The surface this binder covers runs from a helix with an exposed tyrosine, past a stretch of acidic side chains, to a hydrophobic patch rich in phenylalanine. It belongs to a Tubulin/FtsZ GTPase domain-containing protein from Bacteroidales.

Target sequence: MSKTMILAIGGAGCNMAETIMYVANAHWVKEAAYLFADSDMERLSKLRKKGFETLSLQCESDLFPTEKLRGVEKLYILAGLGGMTGGKFAEIAAKSAKSDGVGNVALIVTLPFVFEGSGKSAKATEALKSLSDLPVKVLNNEELTERYPDINFINAFEYSDKEALSAIESGLL

The starting minibinder, 82 residues long: SITITPDMPKEVRRALRELIKDRTRRSFAAADAFEAEHADDDGTGPNGPLIRRIRETIAKFFANNPKELARRKANGELADDD

Folding the sequences together gives this model.
Amino acid sequence: MSKTMILAIGGAGCNMAETIMYVANAHWVKEAAYLFADSDMERLSKLRKKGFETLSLQCESDLFPTEKLRGVEKLYILAGLGGMTGGKFAEIAAKSAKSDGVGNVALIVTLPFVFEGSGKSAKATEALKSLSDLPVKVLNNEELTERYPDINFINAFEYSDKEALSAIESGLL
Amino acid sequence: SITITPDMPKEVRRALRELIKDRTRRSFAAADAFEAEHADDDGTGPNGPLIRRIRETIAKFFANNPKELARRKANGELADDD
């Protein structure tokens, strides 16, 4: 009944969203509109060839175009806060959507694994502060290394994507 | 992790396999950057255990995936040890 959109931002967000699209069990998650936003034009070209809706972001700009959000009533934003695009645009997109009249905006964001480097960890921590007035589910990826004994750096992002799926399907936001 | 099942459509199974390959490439890029950031670490510093675990995981991965090792060497994605 309500128009729901899943907005993926950056490489981590886009990978999470595409995985969720294919493997989700909840009907409303499968029926949601998906929008893939990134600054990486090769990634967007591949997504567009699959028939997905895309949005090009310019990292030099603070503009998040909201035309493709028209009519959305519930917006879920998926982003990795350690990434350049996701870290910058998670907050910008959420605030732009609310300013444009989207009444219900929630975020599911990841904090990076230690193996991704201290620079990404610092970036993610700073980006998280800017989300304090919004409904946010924070997925701390490094905590997964304690929960799952078979996790390693090669399969780490698959575990992260499954946590994001669980978070969105729970409906707690 | 992600389960690909036979009852999924063929196009979905192909897309999921491609996503897993992309994640693997991203993981190796991150591991390479992490080892470069800690190149002076001889394994006795605070990151030594993580560095050793990364190297062990890479070795185990290529032992189980010899075609991928050959592909990366052919593409110049790994240093040629031989």

The binder's N-terminal loop lies against target E158. Its first helix runs from target Y22 to F153 and F115, and its second helix also meets those two phenylalanines. All structures and outcomes here are computed predictions, with none measured by experiment. Each design is made from, and compared with, the parent sequence, meaning the best one so far.

## Design 1: L16V

With L16V, predicted binding to the target drops sharply. In the parent, L16 on the first helix rests against target Y22 and V23. Valine is also hydrophobic, but it is shorter and less suited to a helix, and either difference could matter. The variant cannot be placed reliably on the target, so its contacts are unknown.

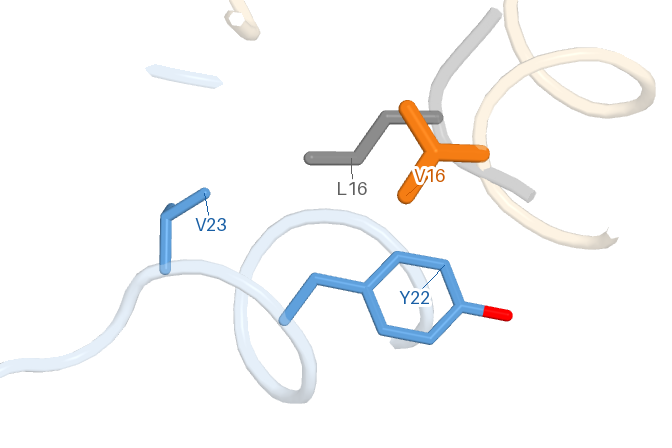
L16V beside target Y22 and V23, with the old side chain gray, the new one orange and target residues blue. In every panel, a dashed line is a polar contact in that particular model; the discussion ignores those that don't recur across predictions.

## Design 2: F34D

Here the binder carries F34D, and it is predicted to bind far less well than the parent sequence. F34, further along the first helix, lies against target F115. No dependable binding arrangement emerges with aspartate, plausibly because a small, charged group makes a poor partner for that nonpolar ring.

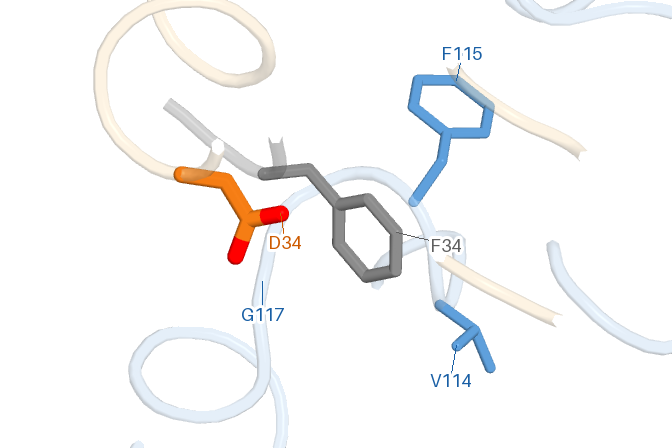
F34D with target V114, F115 and G117.

## Design 3: S1K+L19Y+S27M

For S1K+L19Y+S27M, we'd expect much weaker binding than the parent sequence's. In the parent, S1 touches target E158 and hydrogen-bonds through the backbone to K162. On the first helix, L19 meets target E18 and Y22, while S27 hydrogen-bonds to the backbone of target F153. All three replacements are larger, so crowding is possible, but the variant's placement is uncertain and no single mutation can be blamed.

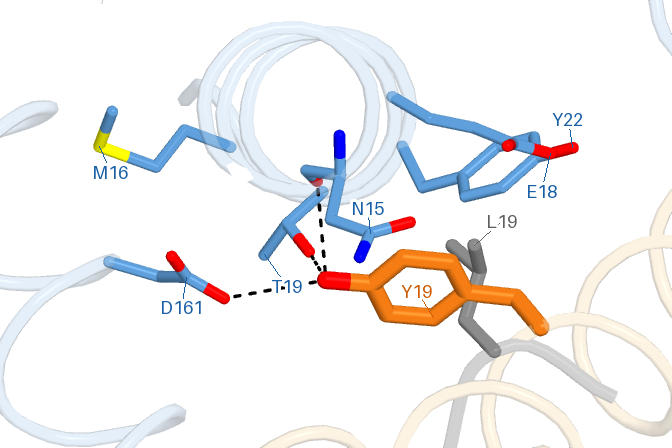
L19Y among target N15, M16, E18, T19, Y22 and D161.

## Design 4: I20Y

With I20Y, modelled binding falls. This first-helix position only grazes target E158 with either side chain, so the ring finds no new partner. Binder I2 trades target T19 for V23 and K162, binder S1 loses its bond to K162, and binder F28 leaves target I154. The added bulk may unsettle the fit elsewhere.

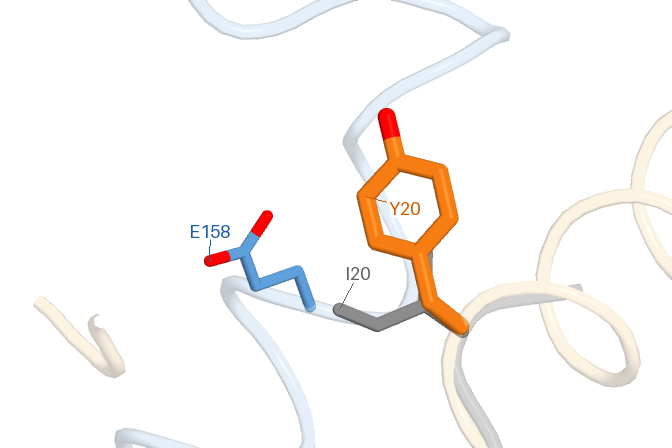
I20Y next to target E158.

## Design 5: F34N

The binder carrying F34N underperforms the parent sequence in predicted binding. Asparagine only brushes target F115, where phenylalanine sits snugly. Binder D22 gains a hydrogen bond to target N15, but binder I54 and T57 lose contact with target F153 and I154, respectively. Since neutral asparagine and charged aspartate both do worse, losing the ring probably matters apart from any charge effect.

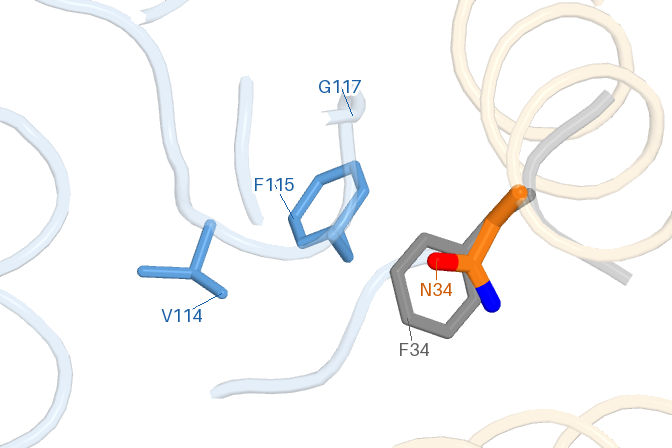
F34N with target V114, F115 and G117.

## Design 6: N65S

For N65S, we'd expect much stronger binding than the parent sequence's. N65 sits in a loop after the second helix and has no lasting contact with the target, and serine merely skims target N152. The binder as a whole shifts, however. Its I2 and T3 gain backbone hydrogen bonds to target E158, and I2 exchanges target T19 for Y159. Binder S1 loses its bond to target K162, and binder L19 leaves target Y22.

The serine's own contact does not explain the gain, which may come from an altered loop letting the binder settle differently. This design becomes the parent sequence, and its shifted contacts are the new baseline.

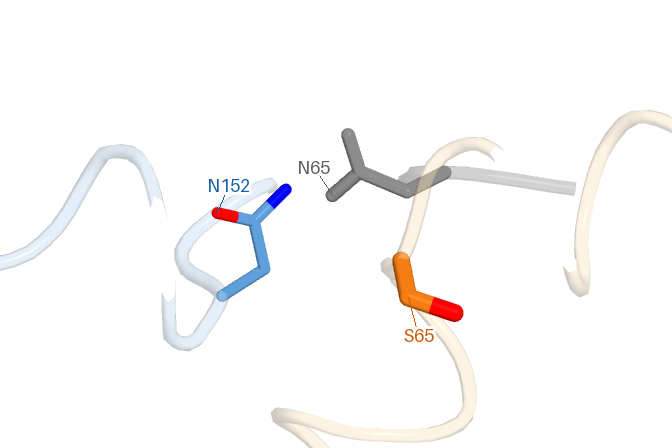
N65S near target N152, with the old binder laid onto the new pose.

## Design 7: L16W

With L16W, predicted binding drops steeply. Leucine now touches target T19, Y22 and V23, and tryptophan keeps only the last two. Binder M8 reaches target Y22, but binder S1 and T3 lose their hydrogen bonds to target E158. Both a smaller and a larger side chain fare badly, suggesting that this site needs something close to leucine's shape.

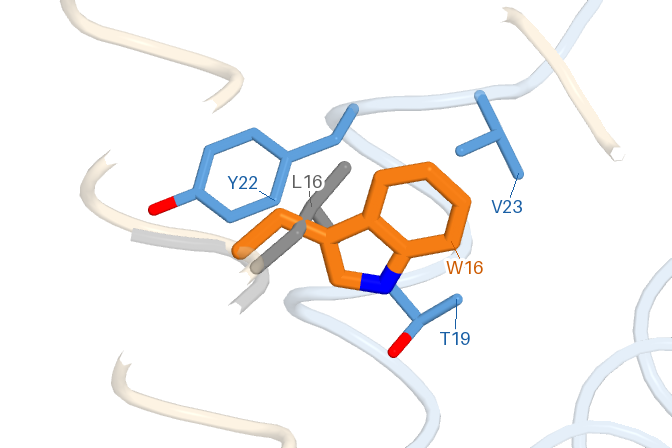
L16W beside target T19, Y22 and V23.

## Design 8: V12Q+F28K+F62M

This binder carries V12Q+F28K+F62M and is predicted to bind better than the parent sequence. The partners stay the same: position 12 on the first helix meets target Y22, while 28 on the first helix and 62 on the second meet target F153. Glutamine, lysine and methionine can all lay flexible chains against a ring, but the contacts neither explain the gain nor single out a mutation. All three are carried forward.

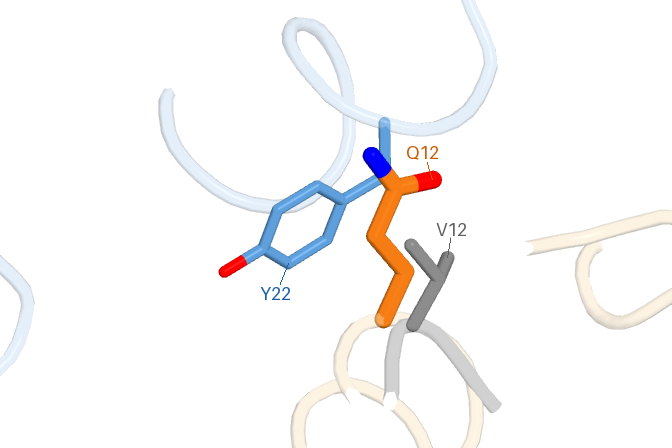
V12Q against target Y22.

## Design 9: T3V

For T3V, we'd expect binding on par with the parent sequence's. In the N-terminal loop, T3 hydrogen-bonds to target E158 through both backbone and side chain. The variant loses these bonds and the one from binder I2 to E158, while valine nestles against target T19, E158 and K162. Nonpolar contact may offset the lost bonds. The parent keeps threonine.

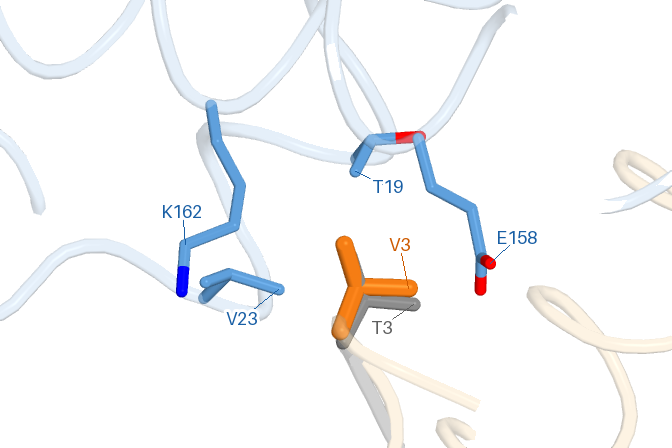
T3V among target T19, V23, E158 and K162.

## Design 10: I54R

With I54R, modelled binding holds steady. I54 on the second helix lies against target V114 and F115. Arginine keeps both, extends to target G117 and S118, and hydrogen-bonds to the V114 backbone. The cost of confining a long, charged side chain may cancel these additions, and the mutation is not kept.

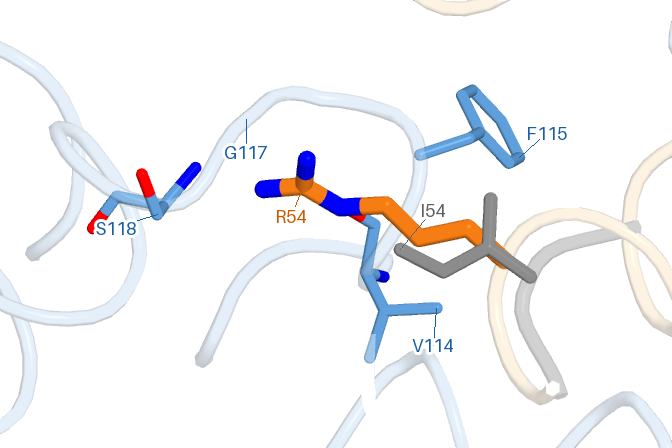
I54R with target V114, F115, G117 and S118.

## Design 11: I54T

The binder carrying I54T outperforms the parent sequence in predicted binding. Threonine touches target V114 and F115 just as isoleucine does, and the differences lie elsewhere. Binder L50 gains target V114, binder R53 hydrogen-bonds to target T145, and binder S27 trades target F157 for F153. A smaller side chain may let its neighbors settle closer. The T145 bond also appears with I54R, so it is unlikely to be the whole explanation. I54T joins the parent sequence.

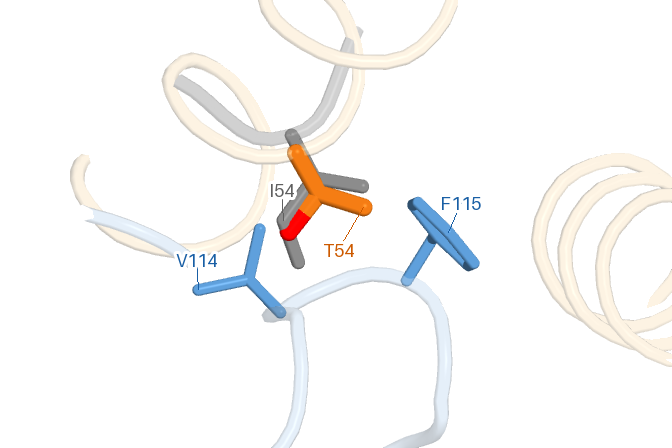
I54T against target V114 and F115.

## Design 12: T3V

For T3V, now alongside T54, expected binding is level with the parent sequence's. Valine cannot make threonine's side-chain hydrogen bond to target E158, but here it retains the backbone bond and the contacts with target E158 and K162. The hydroxyl seems dispensable in both backgrounds, though removing it brings no advantage, and T3 stays.

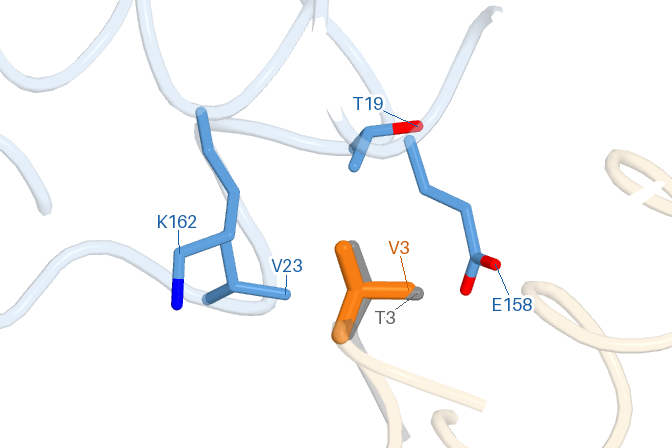
T3V with target T19, V23, E158 and K162.

## Design 13: A15K

With A15K, predicted binding is about unchanged. Either side chain at this first-helix position touches target Y22. A close approach between two positive charges, binder R26 and target R43, disappears without evident benefit. Lysine's charged tip can probably stay in water, which would explain the tolerance. The parent keeps alanine.

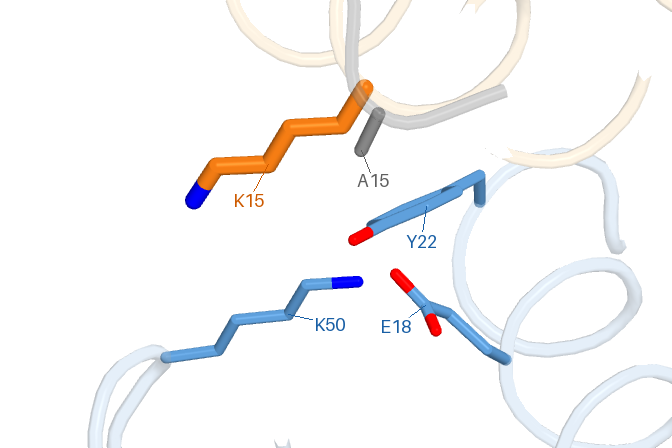
A15K near target E18, Y22 and K50.

## Design 14: S27L

Here the binder carries S27L and roughly matches the parent sequence in computed binding. Serine touches target F115 and F153, and leucine adds target F113, E116 and F157, as suits a hydrophobic side chain among rings. Binder R53 and T57, however, lose their hydrogen bonds to target T145 and E142, respectively. Gains on the first helix may be paid for on the second. S27 stays.

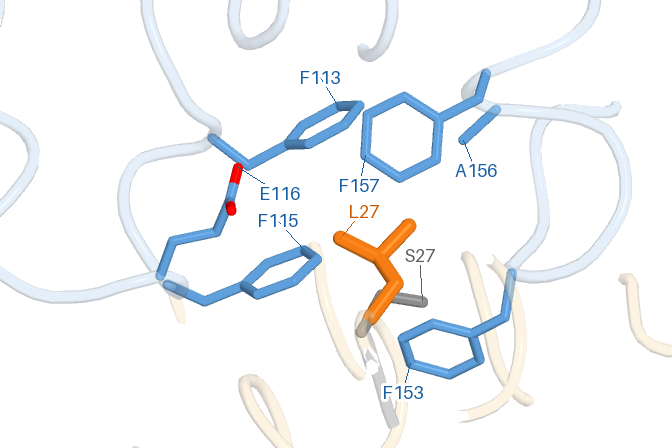
S27L among target F113, F115, E116, F153, A156 and F157.

## Design 15: F61V

For F61V, we'd expect far weaker binding than the parent sequence's. F61 on the second helix sits in a pocket formed by target F113, F115, T145, I151, N152, F153 and A156. Valine reaches only N152 and F153, and binder R53 also loses its bond to target T145. The short side chain probably leaves this largely hydrophobic pocket underfilled, so F61 is retained.

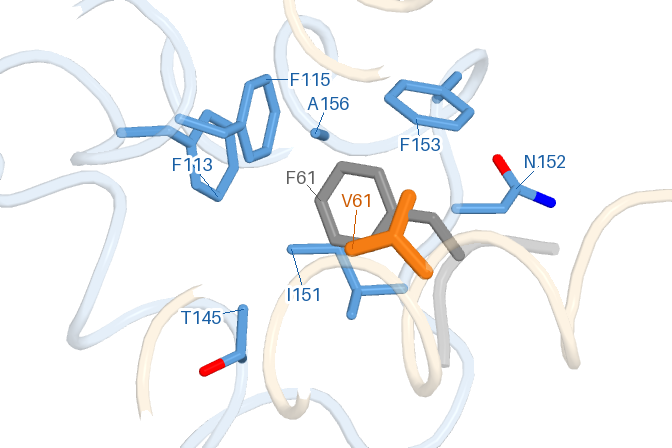
F61V among target F113, F115, T145, I151, N152, F153 and A156.

## Design 16: L50Y

With L50Y, predicted binding stays about the same. L50 on the second helix touches target V114, whereas tyrosine lies against target S118 and hydrogen-bonds to its backbone. Binder R53 takes up contact with V114. This looks like an even exchange, and the parent sequence stands.

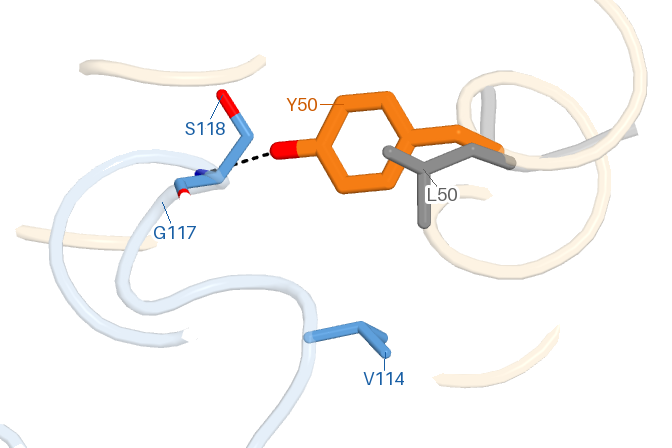
L50Y near target V114, G117 and S118.

## What the predictions favor

The best design overall is design 11, which carries V12Q+F28K+I54T+F62M+N65S. It is predicted to bind far better than the start, and its interface is modelled with confidence.

Final sequence: SITITPDMPKEQRRALRELIKDRTRRSKAAADAFEAEHADDDGTGPNGPLIRRTRETIAKFMANSPKELARRKANGELADDD

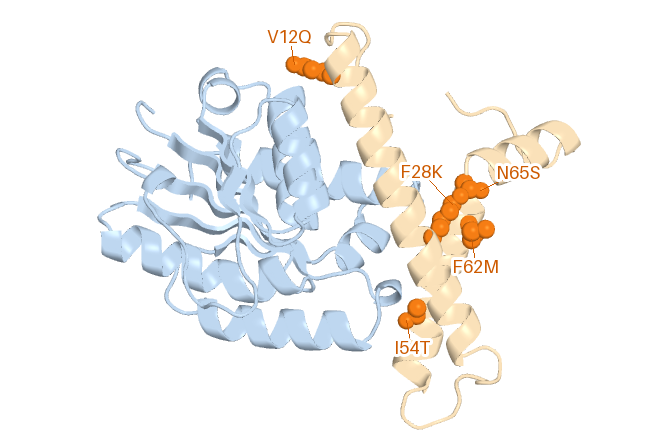
The whole final complex, with the target pale blue, the binder pale orange and side chains that differ from the start as orange spheres.

The predictions favor well-fitted hydrophobic side chains at two binder positions: phenylalanine at 61, in the pocket lined by target F113, F115 and F153, and leucine at 16, against target T19 and Y22. Polar contacts accompany them. The binder's N-terminal backbone bonds to target E158 and K162, its R23 forms a salt bridge with target D161, and its R53 pairs with target E142 and E146, although neither arginine is tested by mutation.

Serine at binder position 65 and threonine at 54 are also favored, apparently through how the rest of the binder sits, while Q12, K28 and M62 are supported only as a group. Binder positions 3, 15, 27 and 50 accept the single mutations tried without a predicted gain, even where contacts are added.

The predictions argue against shrinking binder F61, making L16 smaller or much bulkier, placing tyrosine at 20, or combining S1K+L19Y+S27M. They also disfavor small polar residues at binder position 34, at least in the starting arrangement, where its ring meets target F115.